A nanobody against a bacterial DUF4258 domain-containing protein

The starting design is a 117-residue nanobody that sits against its target, a bacterial DUF4258 domain-containing protein, using all three CDRs and part of its framework. Structures and outcomes alike are computed rather than measured, with each effect drawn from a comparison of predicted interfaces.

Target sequence: MAANVLDQVRAAAAKKVLYLPHAVRQMSRPSRMISPAEVDAAIAAGELIEDYPEDVRGHSCLLLGSGDSGRPIHVVCAPKPDYLAIITAYIPHPEQWSADFKRRK

Starting design: EVQLVESGGGLVQPGRSLTLSCAASGSTSSGDYTGWYRQAPGKQRELVAAIWDGIIEYADSVKGRFTISRDNAKNSIYLQMNSLRPEDTALYYCARVTDDEIPSNYWGQGTQVTVSS

Co-folded model of the target and the binder:
Amino acid sequence: MAANVLDQVRAAAAKKVLYLPHAVRQMSRPSRMISPAEVDAAIAAGELIEDYPEDVRGHSCLLLGSGDSGRPIHVVCAPKPDYLAIITAYIPHPEQWSADFKRRK
Amino acid sequence: EVQLVESGGGLVQPGRSLTLSCAASGSTSSGDYTGWYRQAPGKQRELVAAIWDGIIEYADSVKGRFTISRDNAKNSIYLQMNSLRPEDTALYYCARVTDDEIPSNYWGQGTQVTVSS
């Protein structure tokens, strides 16, 4: 496996981005309404905050990005040889995450 | 809290077919990633086929010969393996990933497939 999963994420996204149906459902919740543009921004400019090299689905990771009006966006994704899989996306809850949304409480 | 039990392995001649089964029990969801991996002696474990929320993925080496399917009523997946070759010899594992914020991997104990004359 490559040592830097974030580089792999960005390289895969440059080829194609595929949203799993679960990700679409989670993004479409009325309290979230996360857009593909917000996910694109998290991929391009976001910070890797957790790494899941043992995910059976493939090496996956958690990105923190900034969405509309500066809201925090978490994106779970896995780079594949020909595409980036978007596994889920959500707005982290402040009861479960640190003030900067990078560490679990 | 998820258990996976594989069955259906065996010794077969090249060109023949086998069907593997994997039954899941415990806290599962129909949208979970689930699939088949294999490990030959001296090699790393590799993906064979997977289903995740309606999307199906195959390793290049098995495309056209193997077919994965899912029976949600029986909480089971199957691998139909046709045109078996000696290089398909491996311990075949069922795997499942629940869809939590932190991925939780589950593995079966494996079923041996041996393809030789």

Numbering is sequential along each chain, with no antibody scheme applied. Much of the interface gathers around a target loop running from P53 to R57. Binder Y33 and V97 lie against its V56 and R57, binder W107 touches V56, and binder Y37 and N105 hydrogen-bond to its backbone. In CDR2, W52 rests on a largely nonpolar patch, while D53 and E57 pair with target R25 and K80. CDR3 reaches across to target Y52, Y90 and R104. Each candidate is compared with its parent, the best design up to that point.

1. The swaps are D99→K/P103→T, both in CDR3, and predicted binding worsens. In the parent, D99 grazes target H22 and P103 lies against target Y52 and D55. One swap reverses a charge and the other removes a ring that restrains the backbone. Either could be responsible, and the candidate has no reliable pose to inspect. The parent stays.

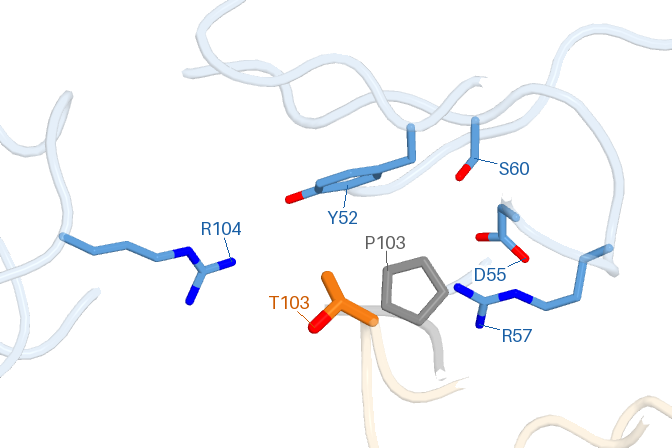
P103→T near target Y52, D55, R57, S60 and R104, with the old side chain gray, the new one orange and target residues blue. Only one of the repeated predictions is pictured each time, with dashes for its possible hydrogen bonds; the discussion ignores those that don't recur across predictions.

2. Think of I102→T/N105→F as a large downgrade to predicted binding. In the parent's CDR3, I102 leans on target R104, and N105 hydrogen-bonds to the backbone of target E54 and V56. Threonine offers less nonpolar surface, and a phenyl ring cannot replace an amide's hydrogen bonds. The candidate cannot be placed with confidence, and neither swap can be blamed alone.

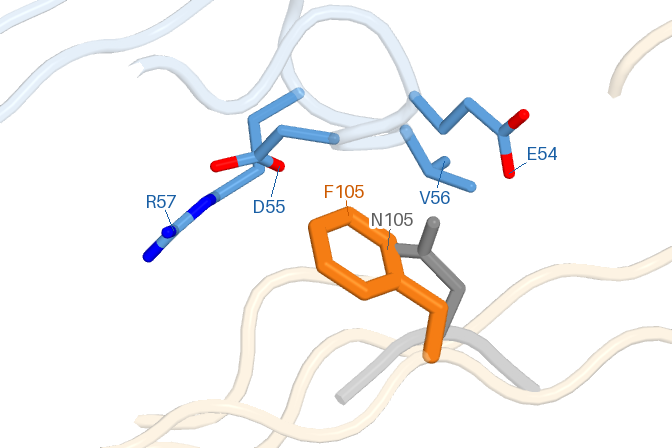
N105→F laid onto the parent's pose, beside target E54, D55, V56 and R57.

3. W52→Y is predicted to leave the binder less able to bind. This CDR2 tryptophan spans target L20, R57, K80, A85 and I87, a surface of aliphatic groups and long basic side chains. Tyrosine probably covers too little of it, though the modelled pose is too uncertain to confirm that. Tryptophan is kept.

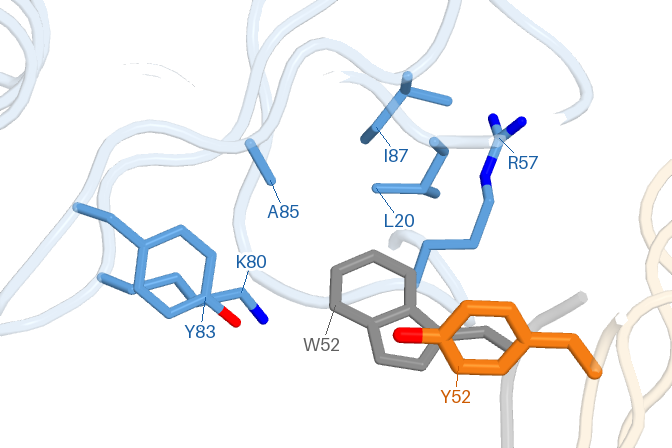
W52→Y among target L20, R57, K80, Y83, A85 and I87.

4. The D53→G candidate is expected to bind more strongly than the parent. The CDR2 aspartate touches target P21, hydrogen-bonds to the H22 backbone and forms a salt bridge with R25, whereas glycine only brushes P21. Nearby, binder E57 gains a hydrogen bond to target Y83. The contacts alone hardly explain the gain; glycine may relax the CDR2 turn or avoid the cost of stripping water from a carboxylate. This becomes the parent.

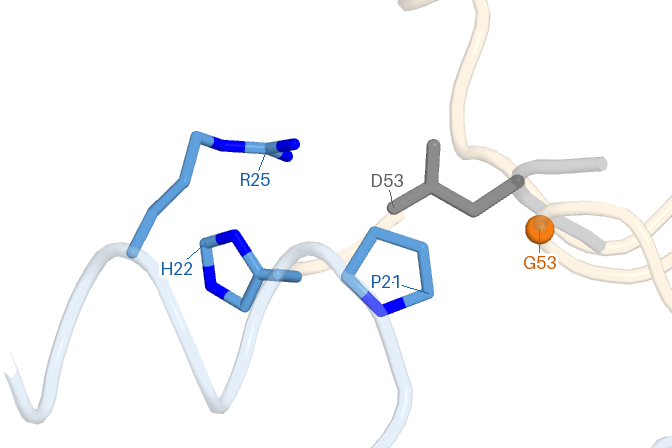
D53→G beside target P21, H22 and R25.

5. For G31→I/N105→S, the computed call is weakened binding. G31 in CDR1 has no consistent target contact, while binder N105 still holds the backbone of target E54 and V56. Serine may be too short to reach, or the branched isoleucine may strain CDR1. No dependable pose emerges to settle it, and both are dropped.

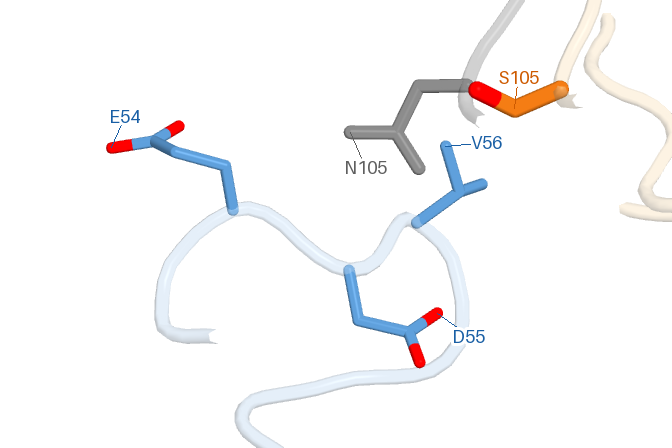
N105→S beside target E54, D55 and V56.

6. With W52→Y included, now alongside G53, the binder is predicted to fall far short of the parent. The tryptophan has the same partners as before, including target L20 and I87, and the tyrosine version again has no trustworthy placement. Losses in both backgrounds suggest that the breadth of the indole matters beyond its being aromatic.

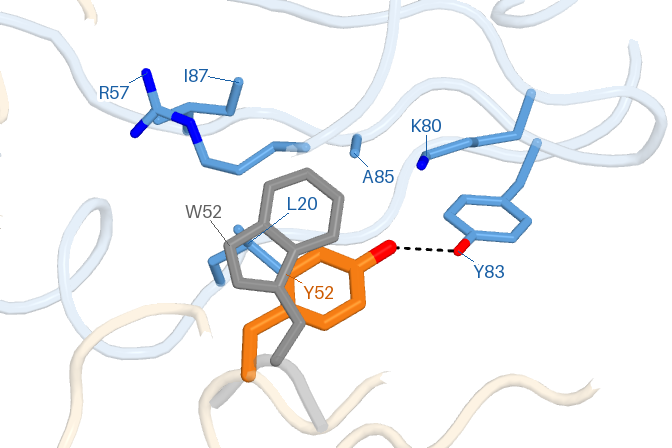
W52→Y with target L20, R57, K80, Y83, A85 and I87.

7. Here the swap is E57→L, and modelled binding worsens sharply. The CDR2 glutamate forms a salt bridge with target K80 and a hydrogen bond with Y83. Leucine can make neither, which plausibly explains why the complex becomes ill-defined. Glutamate stays.

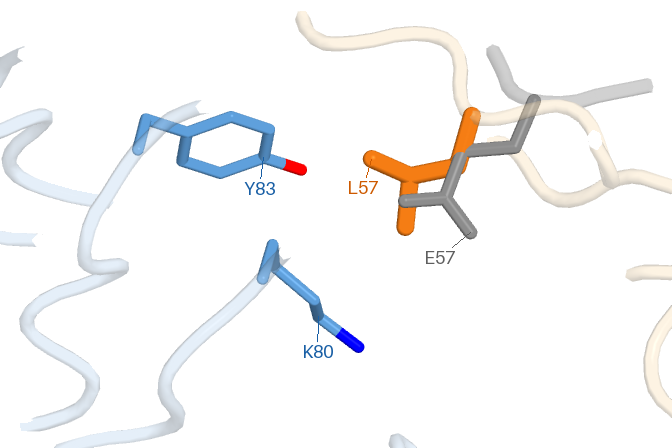
E57→L beside target K80 and Y83.

8. I56→L amounts to a neutral swap for predicted binding. Although it neighbours binder E57, this position makes no steady contact with the target as either isomer, so reshaping it seems to matter little. The parent keeps isoleucine.

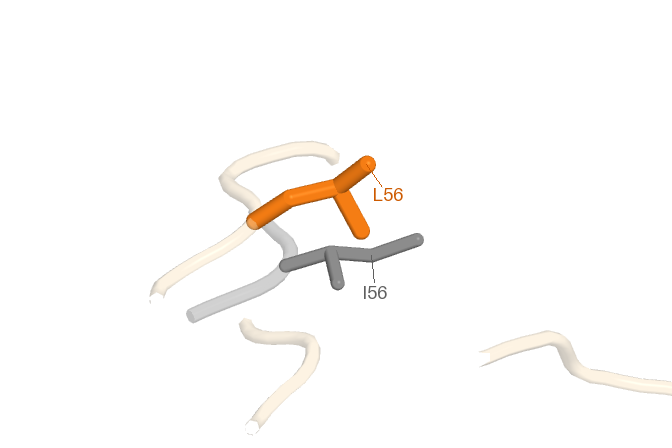
I56→L, with no target residue close enough to draw.

9. Y33→G/G53→D is computed to leave the binder far less able to bind. The first swap strips away the CDR1 ring that covers target V56 and R57. The second restores the aspartate beside target P21, already disfavored by candidate 4. Both may contribute, but the pose is unresolved and their shares are unknown. Neither is kept.

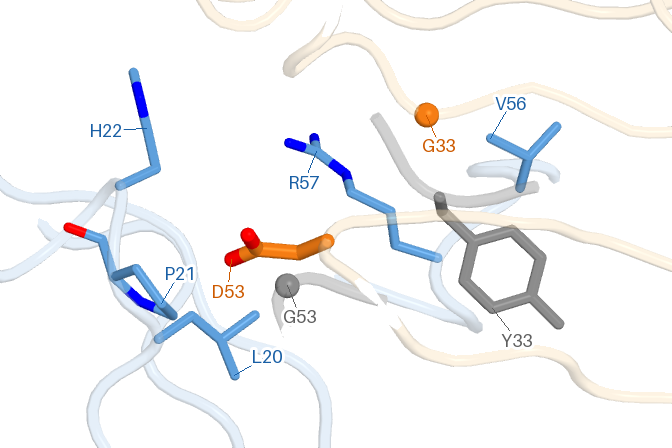
Y33→G/G53→D with target L20, P21, H22, V56 and R57.

10. The Y33→T/E101→K candidate is expected to bind much more weakly than the parent. The ring over target V56 and R57 is again removed. Binder E101, which lies on target Y90 and pairs with R104, turns positive. Repulsion from that arginine is a reasonable guess, but there are two swaps and no credible pose.

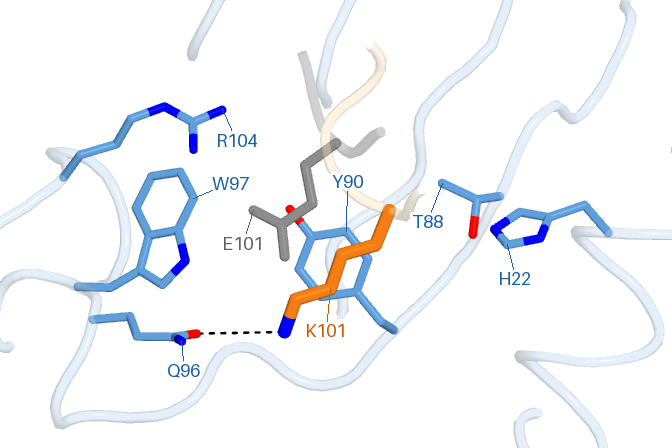
E101→K among target H22, T88, Y90, Q96, W97 and R104.

11. For Y33→F/P103→M, the prediction is greatly weakened binding. Phenylalanine keeps the ring that meets target V56 and R57 but loses the hydroxyl. Methionine puts a long, flexible chain where proline fits against target Y52 and D55. The binder's placement becomes uncertain. Replacing P103 has now accompanied a loss twice, though each time with another swap.

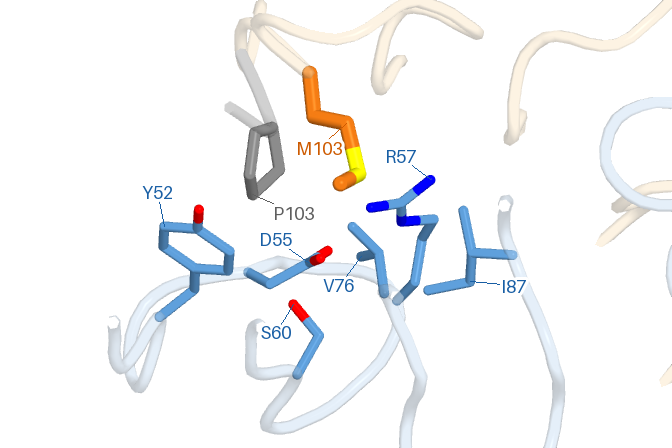
P103→M laid onto the parent's pose, near target Y52, D55, R57, S60, V76 and I87.

12. With T98→K in place, predicted binding tracks the parent closely. Threonine and lysine both only skim target R57, so this CDR3 side chain is probably too peripheral for the added charge to matter. Threonine is retained.

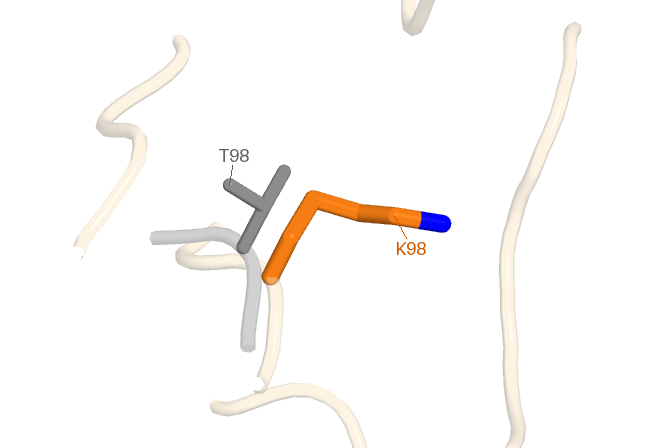
T98→K, with no target residue near enough to be shown.

13. The swap is Y33→M alone, and computed binding drops steeply. Methionine is hydrophobic but lacks the flat face that tyrosine presents to target V56 and R57, and no convincing pose results. With the rest of this parent unchanged, a flexible chain appears to be a poor substitute.

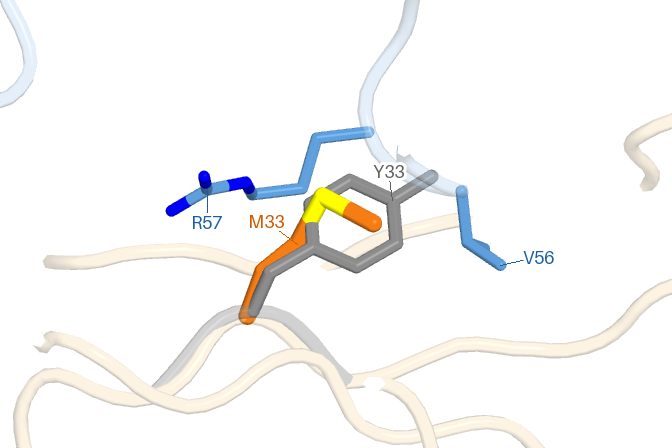
Y33→M laid onto the parent's pose, beside target V56 and R57.

14. Think of Y33→S/I102→P as an upgrade to predicted binding. Binder S33 keeps contact with target R57 but gives up V56, while P102 lies against target W97 as well as R104. The pose shifts. Binder Y37 trades its hydrogen bond to the target V56 backbone for bonds to the E54 and D55 backbone, and also rests against E54. Binder W52 loses target A85 and I87. Proline may stiffen CDR3 while the small serine lets the binder resettle, but neither swap is tested alone. Both pass into the new parent.

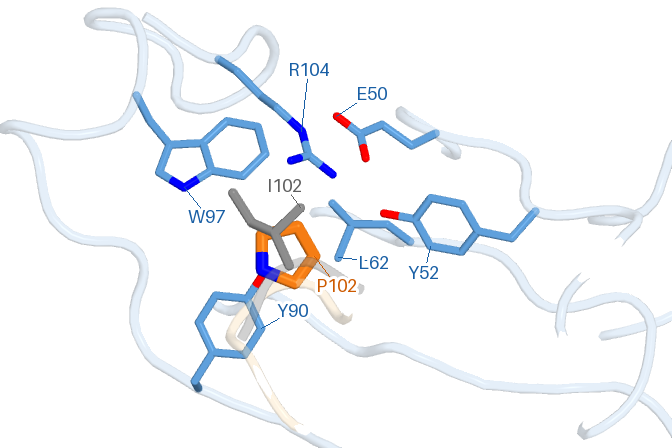
I102→P with the old binder laid onto the new pose, among target E50, Y52, L62, Y90, W97 and R104.

15. E101→I is predicted to leave the binder less able to hold the target. In the new parent, E101 pairs with target R32 and lies on Y90. Isoleucine contacts target V76, T88 and Y90, and its backbone hydrogen-bonds to R104. The pose moves again, returning binder Y37 from target E54 and D55 to V56. The added nonpolar contact apparently fails to repay the lost salt bridge and altered grip, so glutamate stays.

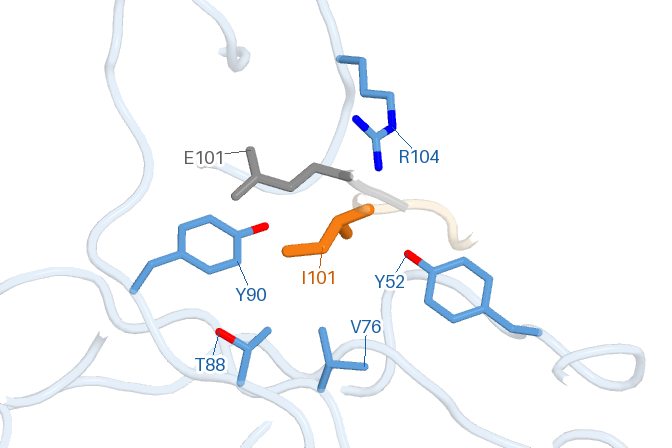
E101→I with the old binder laid onto the new pose, near target Y52, V76, T88, Y90 and R104.

16. The D99→S candidate is expected to bind more weakly than the parent. Binder D99 now sits against target H22, which the shorter serine scarcely reaches. Binder P103 gains contact with target Y52 and a backbone hydrogen bond to R104, but this seems not to compensate. Aspartate's reach or charge may suit the histidine, and it is kept.

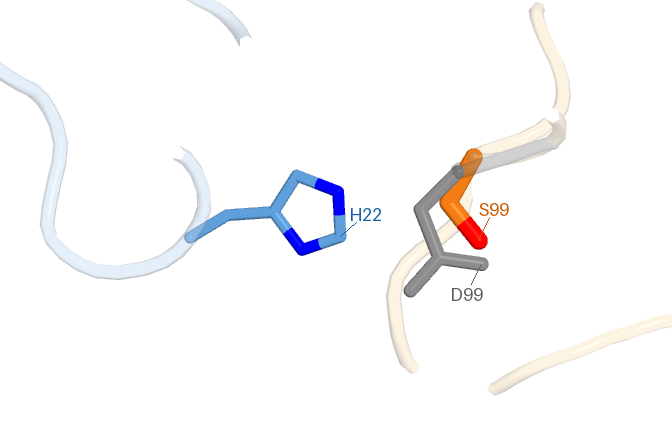
D99→S beside target H22.

17. For N105→F, the computed call is improved binding. In the shifted parent, N105 retains only its hydrogen bond to the target E54 backbone. Phenylalanine instead lies against target Y52 and D55. Binder P103 gains target Y52 and a backbone hydrogen bond to R104 while losing V76, and binder V97 loses target D55. The same swap was part of a large loss in candidate 2, where it came with I102→T and the asparagine had more to do. Here the ring probably adds more than the amide was supplying, and it is carried forward.

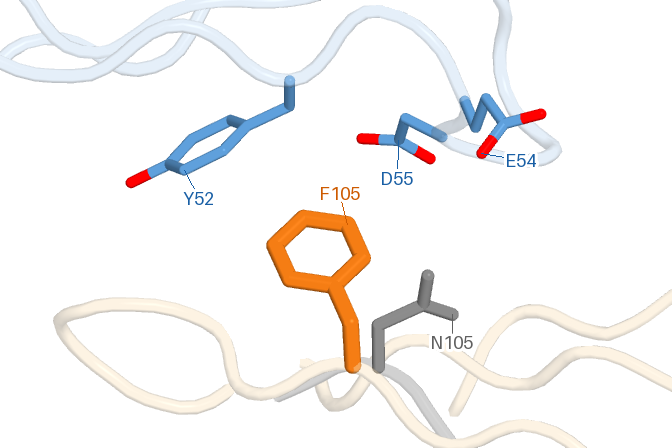
N105→F beside target Y52, E54 and D55.

Candidate 17 is the best design overall. It carries Y33→S/D53→G/I102→P/N105→F, has a confidently modelled interface, and is predicted to bind far better than the start.

Final design: EVQLVESGGGLVQPGRSLTLSCAASGSTSSGDSTGWYRQAPGKQRELVAAIWGGIIEYADSVKGRFTISRDNAKNSIYLQMNSLRPEDTALYYCARVTDDEPPSFYWGQGTQVTVSS

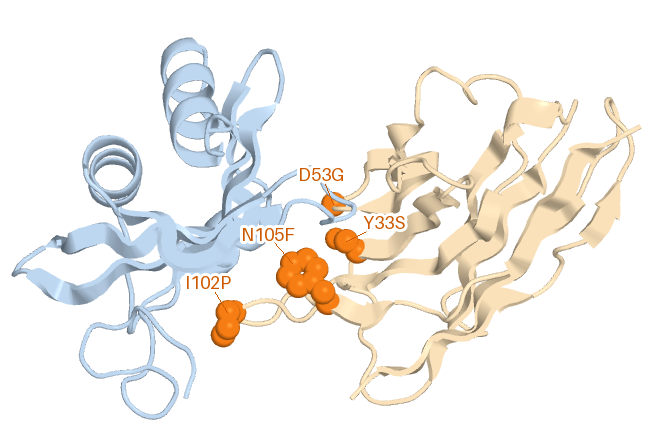
The whole final complex, with the target pale blue, the binder pale orange and side chains that differ from the start as orange spheres.

The predictions favor a binder that surrounds the target's E54 to R57 stretch and supports it from CDR2 and CDR3. In the final pose, binder Y37 hydrogen-bonds to that backbone, L47 and A50 offer nonpolar surface to target V56, and R45 and W107 meet target E54. CDR2 does best with a broad tryptophan at 52, glycine at 53 and a glutamate at 57 facing target K80. CDR3 does best with acids at 99 and 101 facing target H22 and R32, prolines at 102 and 103 along target W97, R104 and Y52, and an aromatic ring at 105.

Some of these preferences depend on context: serine at binder position 33 is supported only together with P102, and F105 only once that pair is present. Binder positions 56 and 98 tolerate the swaps tried. The predictions argue against shrinking W52 to tyrosine, replacing the binder's acids at 57, 99 or 101 with the neutral residues tested, or putting methionine at 33.